Mutating an antibody Fv against a DUF4177 domain-containing protein

The starting design was an antibody Fv that sat across the β-strands of a DUF4177 domain-containing protein from Mycoplasmatota. Every structure and every effect on binding described here was computed, not measured.

Target: MIMYKTEIIKGVKDTKLRSEKLAELINDQAKNGWDFESAIHAHKYDVIAIFKENPSYKLNQDINKGIKKVTSKFNKVVDAINSKE

Starting design: VH: DVQLQESGPSLVKPSQTLSLTCSVTGDSITNSFWSWIRKFPGNRLEYMGFVLPGGRPIYNPSLKSRISITRDTSKNQYYLDLNSVTTEDTATYYCANGFLEYWGQGTLVTVSA VL: DIVLTQSPATLSVTPGNSVSLSCRASQSVRDNLHWYQQKSHESPRLLIKYSSSLESGIPSRFSGSGSGTDFTLSINSVETEDFGMYFCQQNYLSPGTFGGGTKLEIK

This is the structural model for those sequences.
Amino acid sequence: MIMYKTEIIKGVKDTKLRSEKLAELINDQAKNGWDFESAIHAHKYDVIAIFKENPSYKLNQDINKGIKKVTSKFNKVVDAINSKE
Amino acid sequence: DVQLQESGPSLVKPSQTLSLTCSVTGDSITNSFWSWIRKFPGNRLEYMGFVLPGGRPIYNPSLKSRISITRDTSKNQYYLDLNSVTTEDTATYYCANGFLEYWGQGTLVTVSA
Amino acid sequence: DIVLTQSPATLSVTPGNSVSLSCRASQSVRDNLHWYQQKSHESPRLLIKYSSSLESGIPSRFSGSGSGTDFTLSINSVETEDFGMYFCQQNYLSPGTFGGGTKLEIK
């Protein structure tokens, strides 16, 4: 199931700074597996942005968790073997 | 002033498609997000889905096989189609802007044989 | 889906007294939590957006607070026109969801 979320940039009157904050938000969300979809101006100086979950990022996170779990189990076995000496 | 008004039938038979129109005045539908919400008997509200400024819909996953939200920018209208309805789809249906600031008056749709 | 749990389900109050309504989210919605009033035979009316921002035209006796998972709508000195249903709503994660409502009624 593909998730969407919204984020808001509130009360930034300066249009250049507001655009810079939106670009920072887009880049930060991309690093965390959220791809930019759309944005609108809300009342006054607010920007509401919609993001879509990146399914490839979620899959890679699940694989990495599995790898860490297997590595931890392997190390415990090696430690147990070595402790018998 | 943004105003929204729902229109469509008040009675739909089971297994048919429920079709509603939202007419928007005071803004172009290409400038915002536009939503459908319904309220069941017993005061339970459900966000059904919305359409993005570019026309791409995003649906509640619980409805994804049955729901379609489309628009006609030349008429400044957007639409709800809900397929294969049952009596459990009886509700008051609202159109609203995407962040639910402006709502239509609501239209009761009864699904009955 | 993010579940919003409102309490109490019904709140009886004498006009002039103050009340607080609770909304709890099953996971963080940050401040993307909004409050609506719905009177009989009317459409929902936005009161508070983004947890604490009062919507234009809403009396100042309404206020909102909270972030993350715990949110409160407060009505200072309830007036007879305030009776009806109150819903919280989140737009942080799809699908957007509503709480089950709190009915505010005259005592």
């Amino acid at each position: 199931m593909i998730m969407y979320k919204t984020e808001i940039i509130k009360g930034v009157k300066d249009t250049k700074l507001r655009s810079e904050k939106l670009a920072e938000l887009i880049n930060d969300q991309a690093k965390n597996g959220w791809d930019f979809e759309s944005a609108i101006h809300a009342h006054k100086y607010d920007v509401i942005a919609i993001f879509k979950e990146n399914p490839s990022y979620k899959l890679n996170q699940d694989i990495n968790k599995g790898i860490k779990k297997v590595t931890s189990k392997f190390n415990k076995v090696v430690d147990a073997i070595n402790s018998k000496e | 002033d943004v105003q929204l008004q729902e229109s469509g039938p008040s009675l739909v038979k089971p297994s048919q498609t429920l079709s509603l129109t939202c007419s928007v005045t005071g803004d172009s539908i290409t400038n915002s997000f536009w939503s459908w919400i319904r309220k069941f008997p017993g005061n339970r509200l459900e966000y059904m889905g919305f359409v993005l400024p570019g026309g791409r819909p995003i649906y509640n996953p619980s409805l994804k096989s049955r729901i379609s939200i489309t628009r006609d920018t030349s008429k400044n209208q957007y639409y709800l189609d809900l397929n294969s309805v049952t009596t459990e789809d009886t509700a008051t249906y609202y159109c609203a802007n995407g962040f639910l600031e402006y709502w239509g008056q609501g239209t009761l749709v009864t699904v009955s044989a | 889906d993010i579940v919003l749990t409102q309490s109490p389900a019904t709140l009886s109050v004498t006009p002039g007294n103050s009340v607080s309504l609770s909304c709890r989210a099953s996971q963080s919605v940050r401040d993307n939590l909004h409050w609506y009033q719905q009177k009989s035979h009317e459409s929902p009316r936005l009161l508070i957006k983004y947890s604490s921002s009062l919507e234009s035209g809403i009396p100042s006796r309404f206020s909102g607070s909270g972030s993350g998972t715990d949110f409160t709508l407060s009505i200072n000195s309830v007036e007879t026109e305030d009776f009806g249903m109150y819903f919280c709503q989140q737009n942080y994660l799809s699908p957007g969801t509503f709480g089950g409502g709190t009915k505010l009624e005259i005592k």

Numbering is sequential along each chain and follows no antibody scheme. Binder residues are marked HC (heavy chain) or LC (light chain), and unmarked residues belong to the target.

The LC CDR3 loop ran alongside the target's first strand, with backbone hydrogen bonds from LC S94 to Y4 and from LC Y92 to T6. LC R30 and LC D31 formed salt bridges with E7 and K10, respectively. HC F33, HC F50 and HC F99 together covered a hydrophobic patch made of I40, I48 and I50.

1. The HC I58->L variant was predicted to bind less tightly than the starting design. The isoleucine had rested against Y4, and with leucine the complex could not be placed reliably. The two side chains are isomers, so branching probably mattered here.

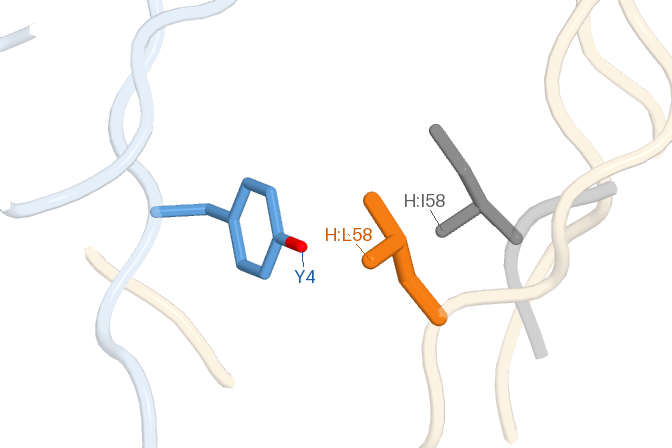
HC I58->L beside target Y4, with the old side chain in gray, the new one in orange and the target in blue. Here and below, any dashes link polar atoms that lie close in one sampled model; the text goes by what most predictions agree on, which may be fewer bonds.

2. HC S32->T left the modelled stability of the complex about unchanged and was not kept. Serine and threonine both only grazed I40, so the added methyl group apparently found little to do.

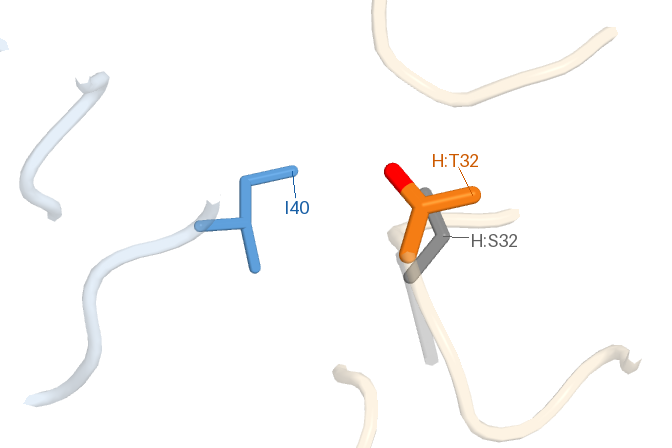
HC S32->T beside target I40.

3. For HC N31->S, the computed call was neutral. This neighboring CDR1 position also just brushed I40 with either side chain, as expected at the rim of an interface. The starting design remained the current lead.

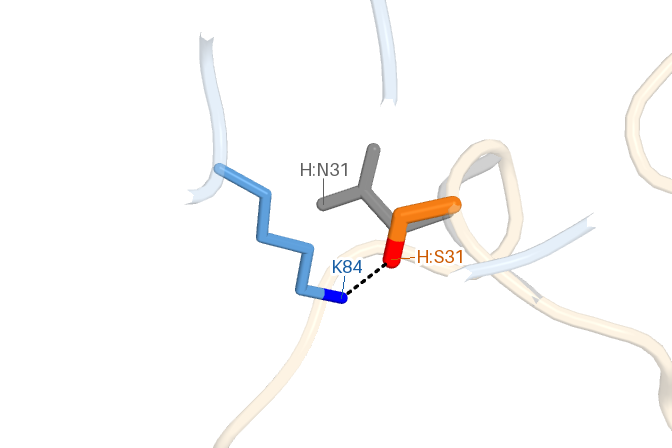
HC N31->S with target K84, the old binder laid onto the new pose.

4. The LC Y50->F variant was expected to bind less tightly than the current lead. The tyrosine had lain against I8 and K10, and the candidate gave no dependable binding mode. Only the hydroxyl was removed, but it had made no identified hydrogen bond, so the contacts did not explain the loss.

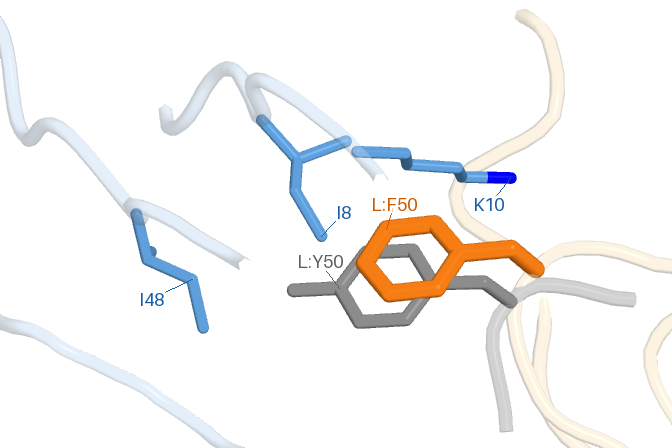
LC Y50->F with target I8, K10 and I48.

5. HC R56->K / LC L93->Y was predicted to stabilize the complex and became the current lead. HC K56 kept arginine's hydrogen bond to Y4 and salt bridge with E37, and now also nestled against E37, although it stayed near the like charge of K52. LC Y93 retained M3 and traded W34 for K5. Nearby, LC Y92 gained a hydrogen bond to E7, while LC S94 lost one to the Y4 backbone but kept its main-chain pairing. A closer fit at either site could have produced the gain.

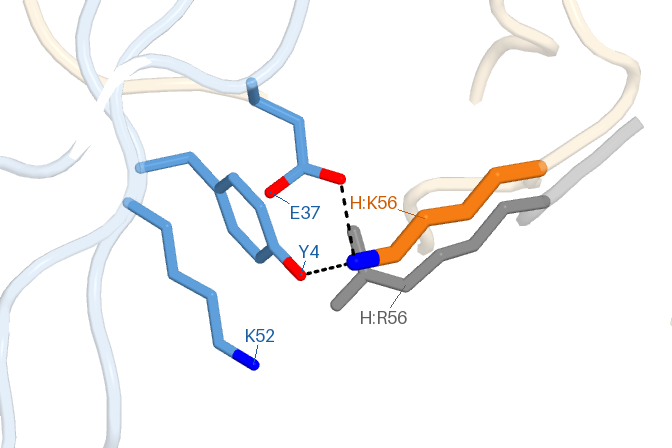
HC R56->K with target Y4, E37 and K52.

6. HC I58->V / LC N32->F was evaluated, and the prediction was unfavorable. HC V58 still reached Y4, while LC F32 replaced a hydrogen bond to T6 with packing along T6, E7 and I8. HC F50 lost I50, and HC L52 shifted from S38 to E37. The new ring may not have repaid the lost polar bond, but its effect could not be separated from the valine's.

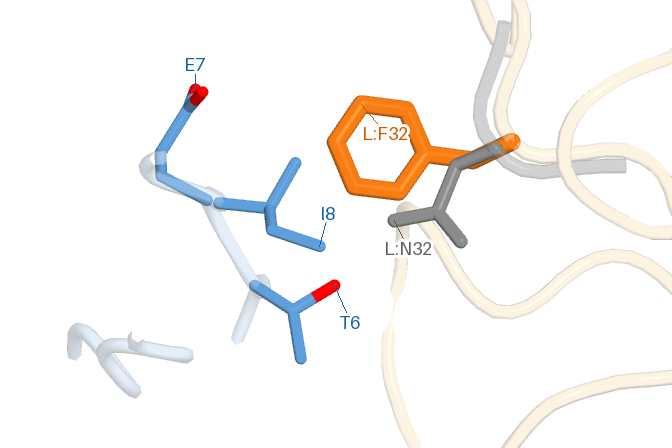
LC N32->F with target T6, E7 and I8.

7. The HC L52->F / LC S94->A variant was predicted to bind more weakly than the current lead. HC L52 had touched S38, whereas phenylalanine spread over Y4, E37, S38 and I50. LC A94 preserved serine's backbone bond and packing with Y4. HC K56 no longer lay against E37, which suggested that the larger ring gained its contacts at a neighbor's expense.

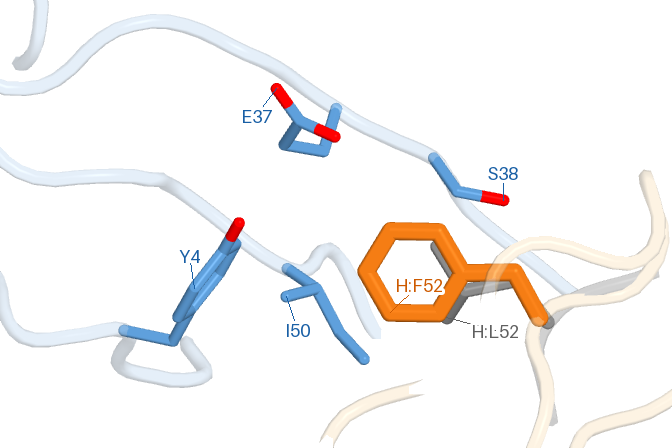
HC L52->F with target Y4, E37, S38 and I50.

8. HC L52->V / LC S94->D strongly destabilized the modelled complex. The original residues had met S38 and Y4, respectively, and the candidate had no trustworthy pose. Burying a carboxylate beside paired backbones would plausibly be costly, though the shorter valine may have contributed.

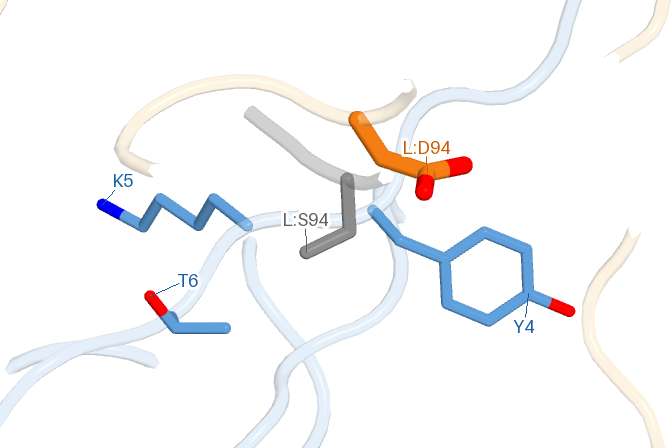
LC S94->D with target Y4, K5 and T6, the variant laid onto the earlier design's pose.

9. For HC L52->H / LC Y50->M, the computed call was strongly unfavorable. The mutations put a polar ring where leucine had met S38 and a flexible chain where tyrosine had covered I8 and K10. The resulting structure was too uncertain to show which mattered more.

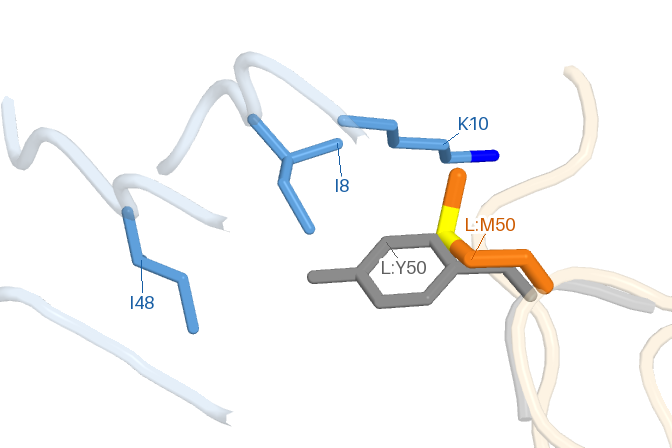
LC Y50->M with target I8, K10 and I48, the variant laid onto the earlier design's pose.

10. The LC Y92->R / LC Y93->I variant was expected to bind far less tightly than the current lead. Both tyrosines had leaned on K5, with LC Y92 also bonding to T6 and E7 and LC Y93 covering M3. No reliable arrangement emerged. Aromatic rings suit the aliphatic stem of lysine, so removing both while adding positive charge near K5 was a plausible cause.

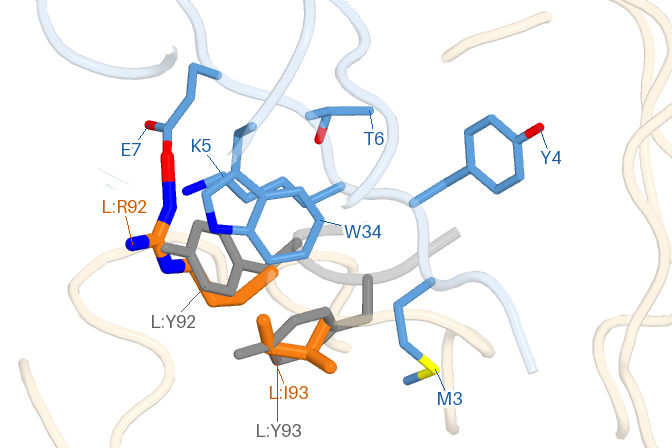
LC Y92->R / LC Y93->I with target M3, Y4, K5, T6, E7 and W34.

11. The predicted outcome of HC E101->N / LC Y92->F was a less stable complex. HC position 101 only skimmed H43 before and after. LC F92 kept the K5 contact and the backbone bond to T6 but could not hydrogen-bond to E7. The missing hydroxyl offered an explanation, although the HC charge change was not tested separately.

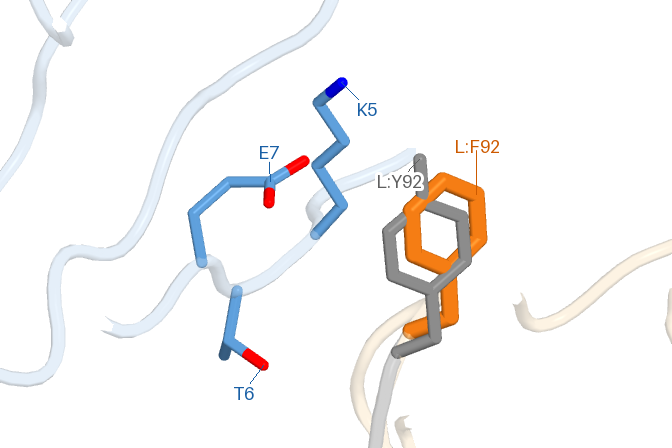
LC Y92->F with target K5, T6 and E7.

12. LC D31->E was evaluated, and the prediction was strongly unfavorable. Aspartate had formed a salt bridge with K10, whereas glutamate made no lasting contact with the target. The charge was the same, so this pairing seemed to depend on side-chain length.

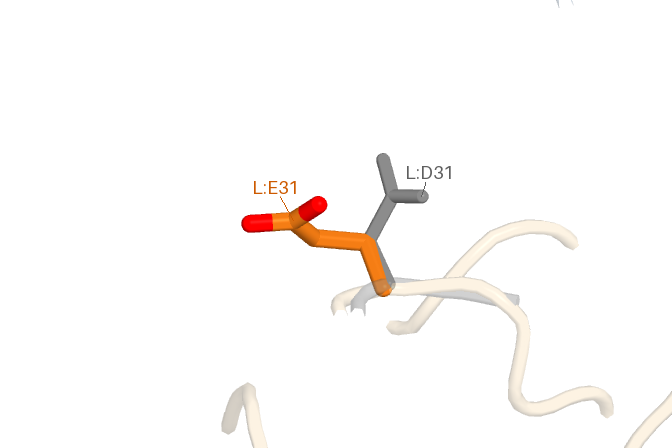
LC D31->E, the old binder laid onto the new pose, with no target residue near enough to draw.

13. The HC G98->F variant was predicted to bind more tightly than the current lead and replaced it. Glycine had made no persistent contact, but the ring reached T6, I48 and I50, probably filling vacant space over the hydrophobic patch. HC F33 also picked up S38 and A39, and LC S94 took over from LC N32 in hydrogen-bonding to T6.

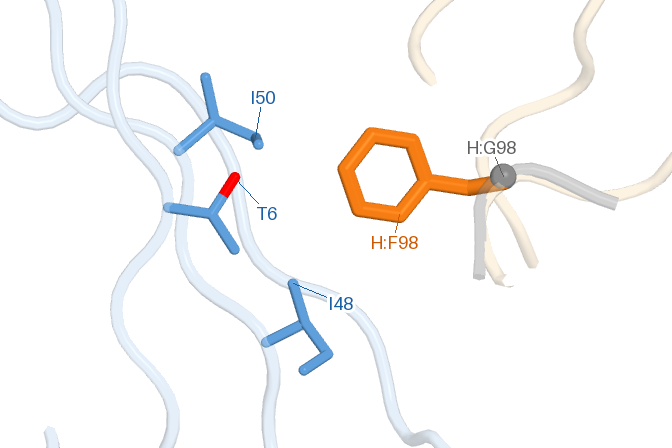
HC G98->F with target T6, I48 and I50.

14. HC I58->L / HC F98->L greatly destabilized the modelled complex. HC L58 still met Y4, but HC L98 gave up T6 and I48 and scarcely reached I50. Packing was also lost between HC L52 and S38, HC P53 and I40, and LC S94 and Y4. Leucine looked too small to replace the ring, though HC I58->L had already fared poorly alone and may have shared the cost.

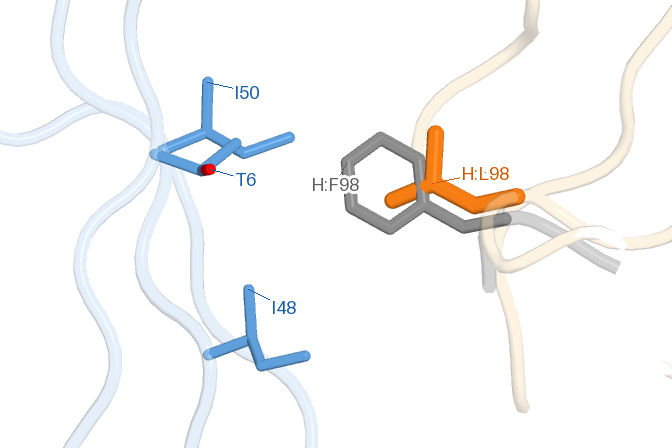
HC F98->L with target T6, I48 and I50.

15. For HC F99->A, the computed call was favorable, and the mutation was carried forward. In the lead, this phenylalanine had covered A42 and I48. Alanine only brushed I48, while HC L52 gained contact with E37. The contacts did not readily explain the improvement, but with a ring now at HC position 98, a smaller neighbor may have relieved crowding.

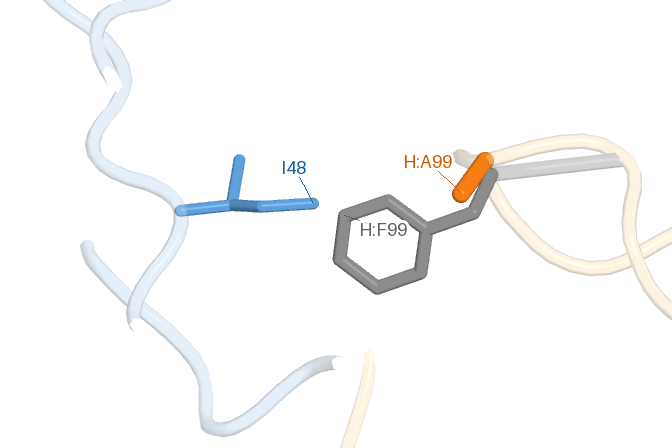
HC F99->A with target I48, the old binder laid onto the new pose.

16. The HC P53->T / LC S94->L variant was expected to bind more tightly and became the current lead. HC T53 exchanged proline's contact with I40 for a hydrogen bond to S38. LC L94 gave up serine's bond to T6, kept the backbone pairing with Y4, and lay against Y4, K5 and I50. LC Y92 gained packing with T6, while HC F50 lost I50, HC L52 lost S38 and HC F98 lost T6. The new polar bond and wider hydrophobic coverage together apparently outweighed these losses.

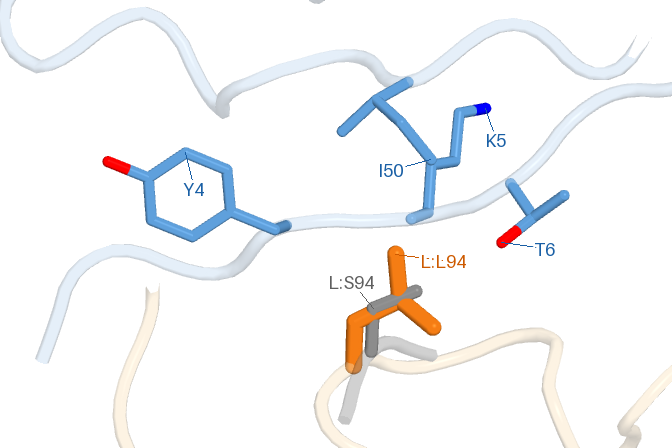
LC S94->L with target Y4, K5, T6 and I50.

17. The predicted outcome of HC I58->A / LC Y92->Q was a much less stable complex. HC A58 still touched Y4. LC Q92 kept the main-chain pairing with T6 and added a bond to that backbone, but lost K5 and E7. HC K56 also lost its bond to Y4, and LC L94 its contact with K5. HC F50 regained I50, and HC F98 and LC N32 regained T6, which seemingly could not offset the two smaller side chains.

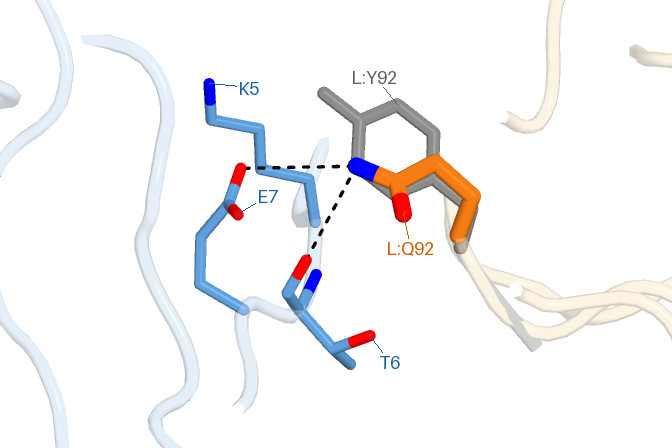
LC Y92->Q with target K5, T6 and E7.

18. LC Y92->W was evaluated, and the prediction was unfavorable. Tryptophan retained the K5 contact and the backbone bond to T6, but lost the packing against T6 and the hydrogen bond to E7. A larger ring appeared to be no substitute for a well-placed hydroxyl.

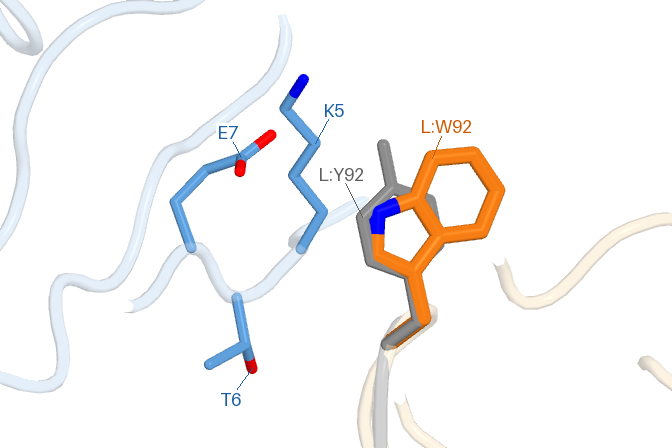
LC Y92->W with target K5, T6 and E7.

Candidate 16 was the best design overall, carrying HC P53->T / HC R56->K / HC G98->F / HC F99->A / LC L93->Y / LC S94->L. Its interface was modelled with confidence, and it was predicted to bind far better than the starting design.

Final design: VH: DVQLQESGPSLVKPSQTLSLTCSVTGDSITNSFWSWIRKFPGNRLEYMGFVLTGGKPIYNPSLKSRISITRDTSKNQYYLDLNSVTTEDTATYYCANFALEYWGQGTLVTVSA VL: DIVLTQSPATLSVTPGNSVSLSCRASQSVRDNLHWYQQKSHESPRLLIKYSSSLESGIPSRFSGSGSGTDFTLSINSVETEDFGMYFCQQNYYLPGTFGGGTKLEIK

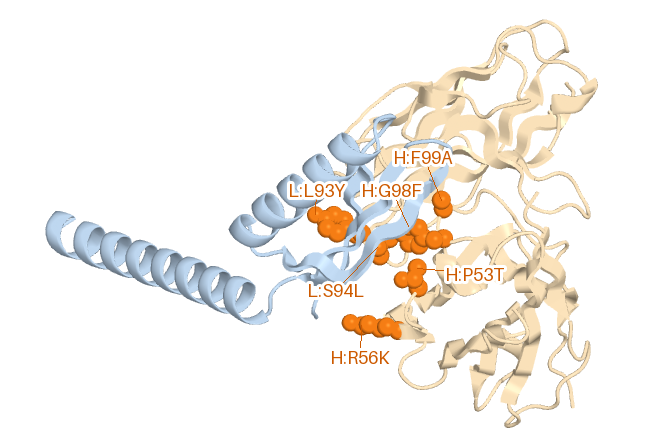
The whole final complex, with the target in pale blue, the binder in pale orange and the side chains that differ from the start as orange spheres.

Along the target's first strand, the predictions favored backbone pairing with Y4 and T6 through LC positions 94 and 92. Tyrosine suited LC 92, where it offered a ring to K5 and a hydroxyl to E7. Tyrosine was also preferred at LC 50, over I8 and K10, as was the short aspartate at LC 31 opposite K10. Over I48 and I50, they favored phenylalanine at HC 98 with a small residue beside it at HC 99, and against Y4 they favored isoleucine at HC 58. HC K56 with LC Y93, and hydrogen-bonding HC T53 with hydrophobic LC L94, were supported only as pairs. HC F33 on the hydrophobic patch and LC R30 opposite E7 held their places but were never varied.

The predictions argued against even conservative substitutions at LC D31, LC Y50, LC Y92 and HC I58. Candidates that replaced HC L52, put a ring at LC 32 or put an acid at LC 94 also lost, always alongside another mutation. Added bulk was favored where it seemed to fill open space, and more contacts alone did not ensure better predicted binding.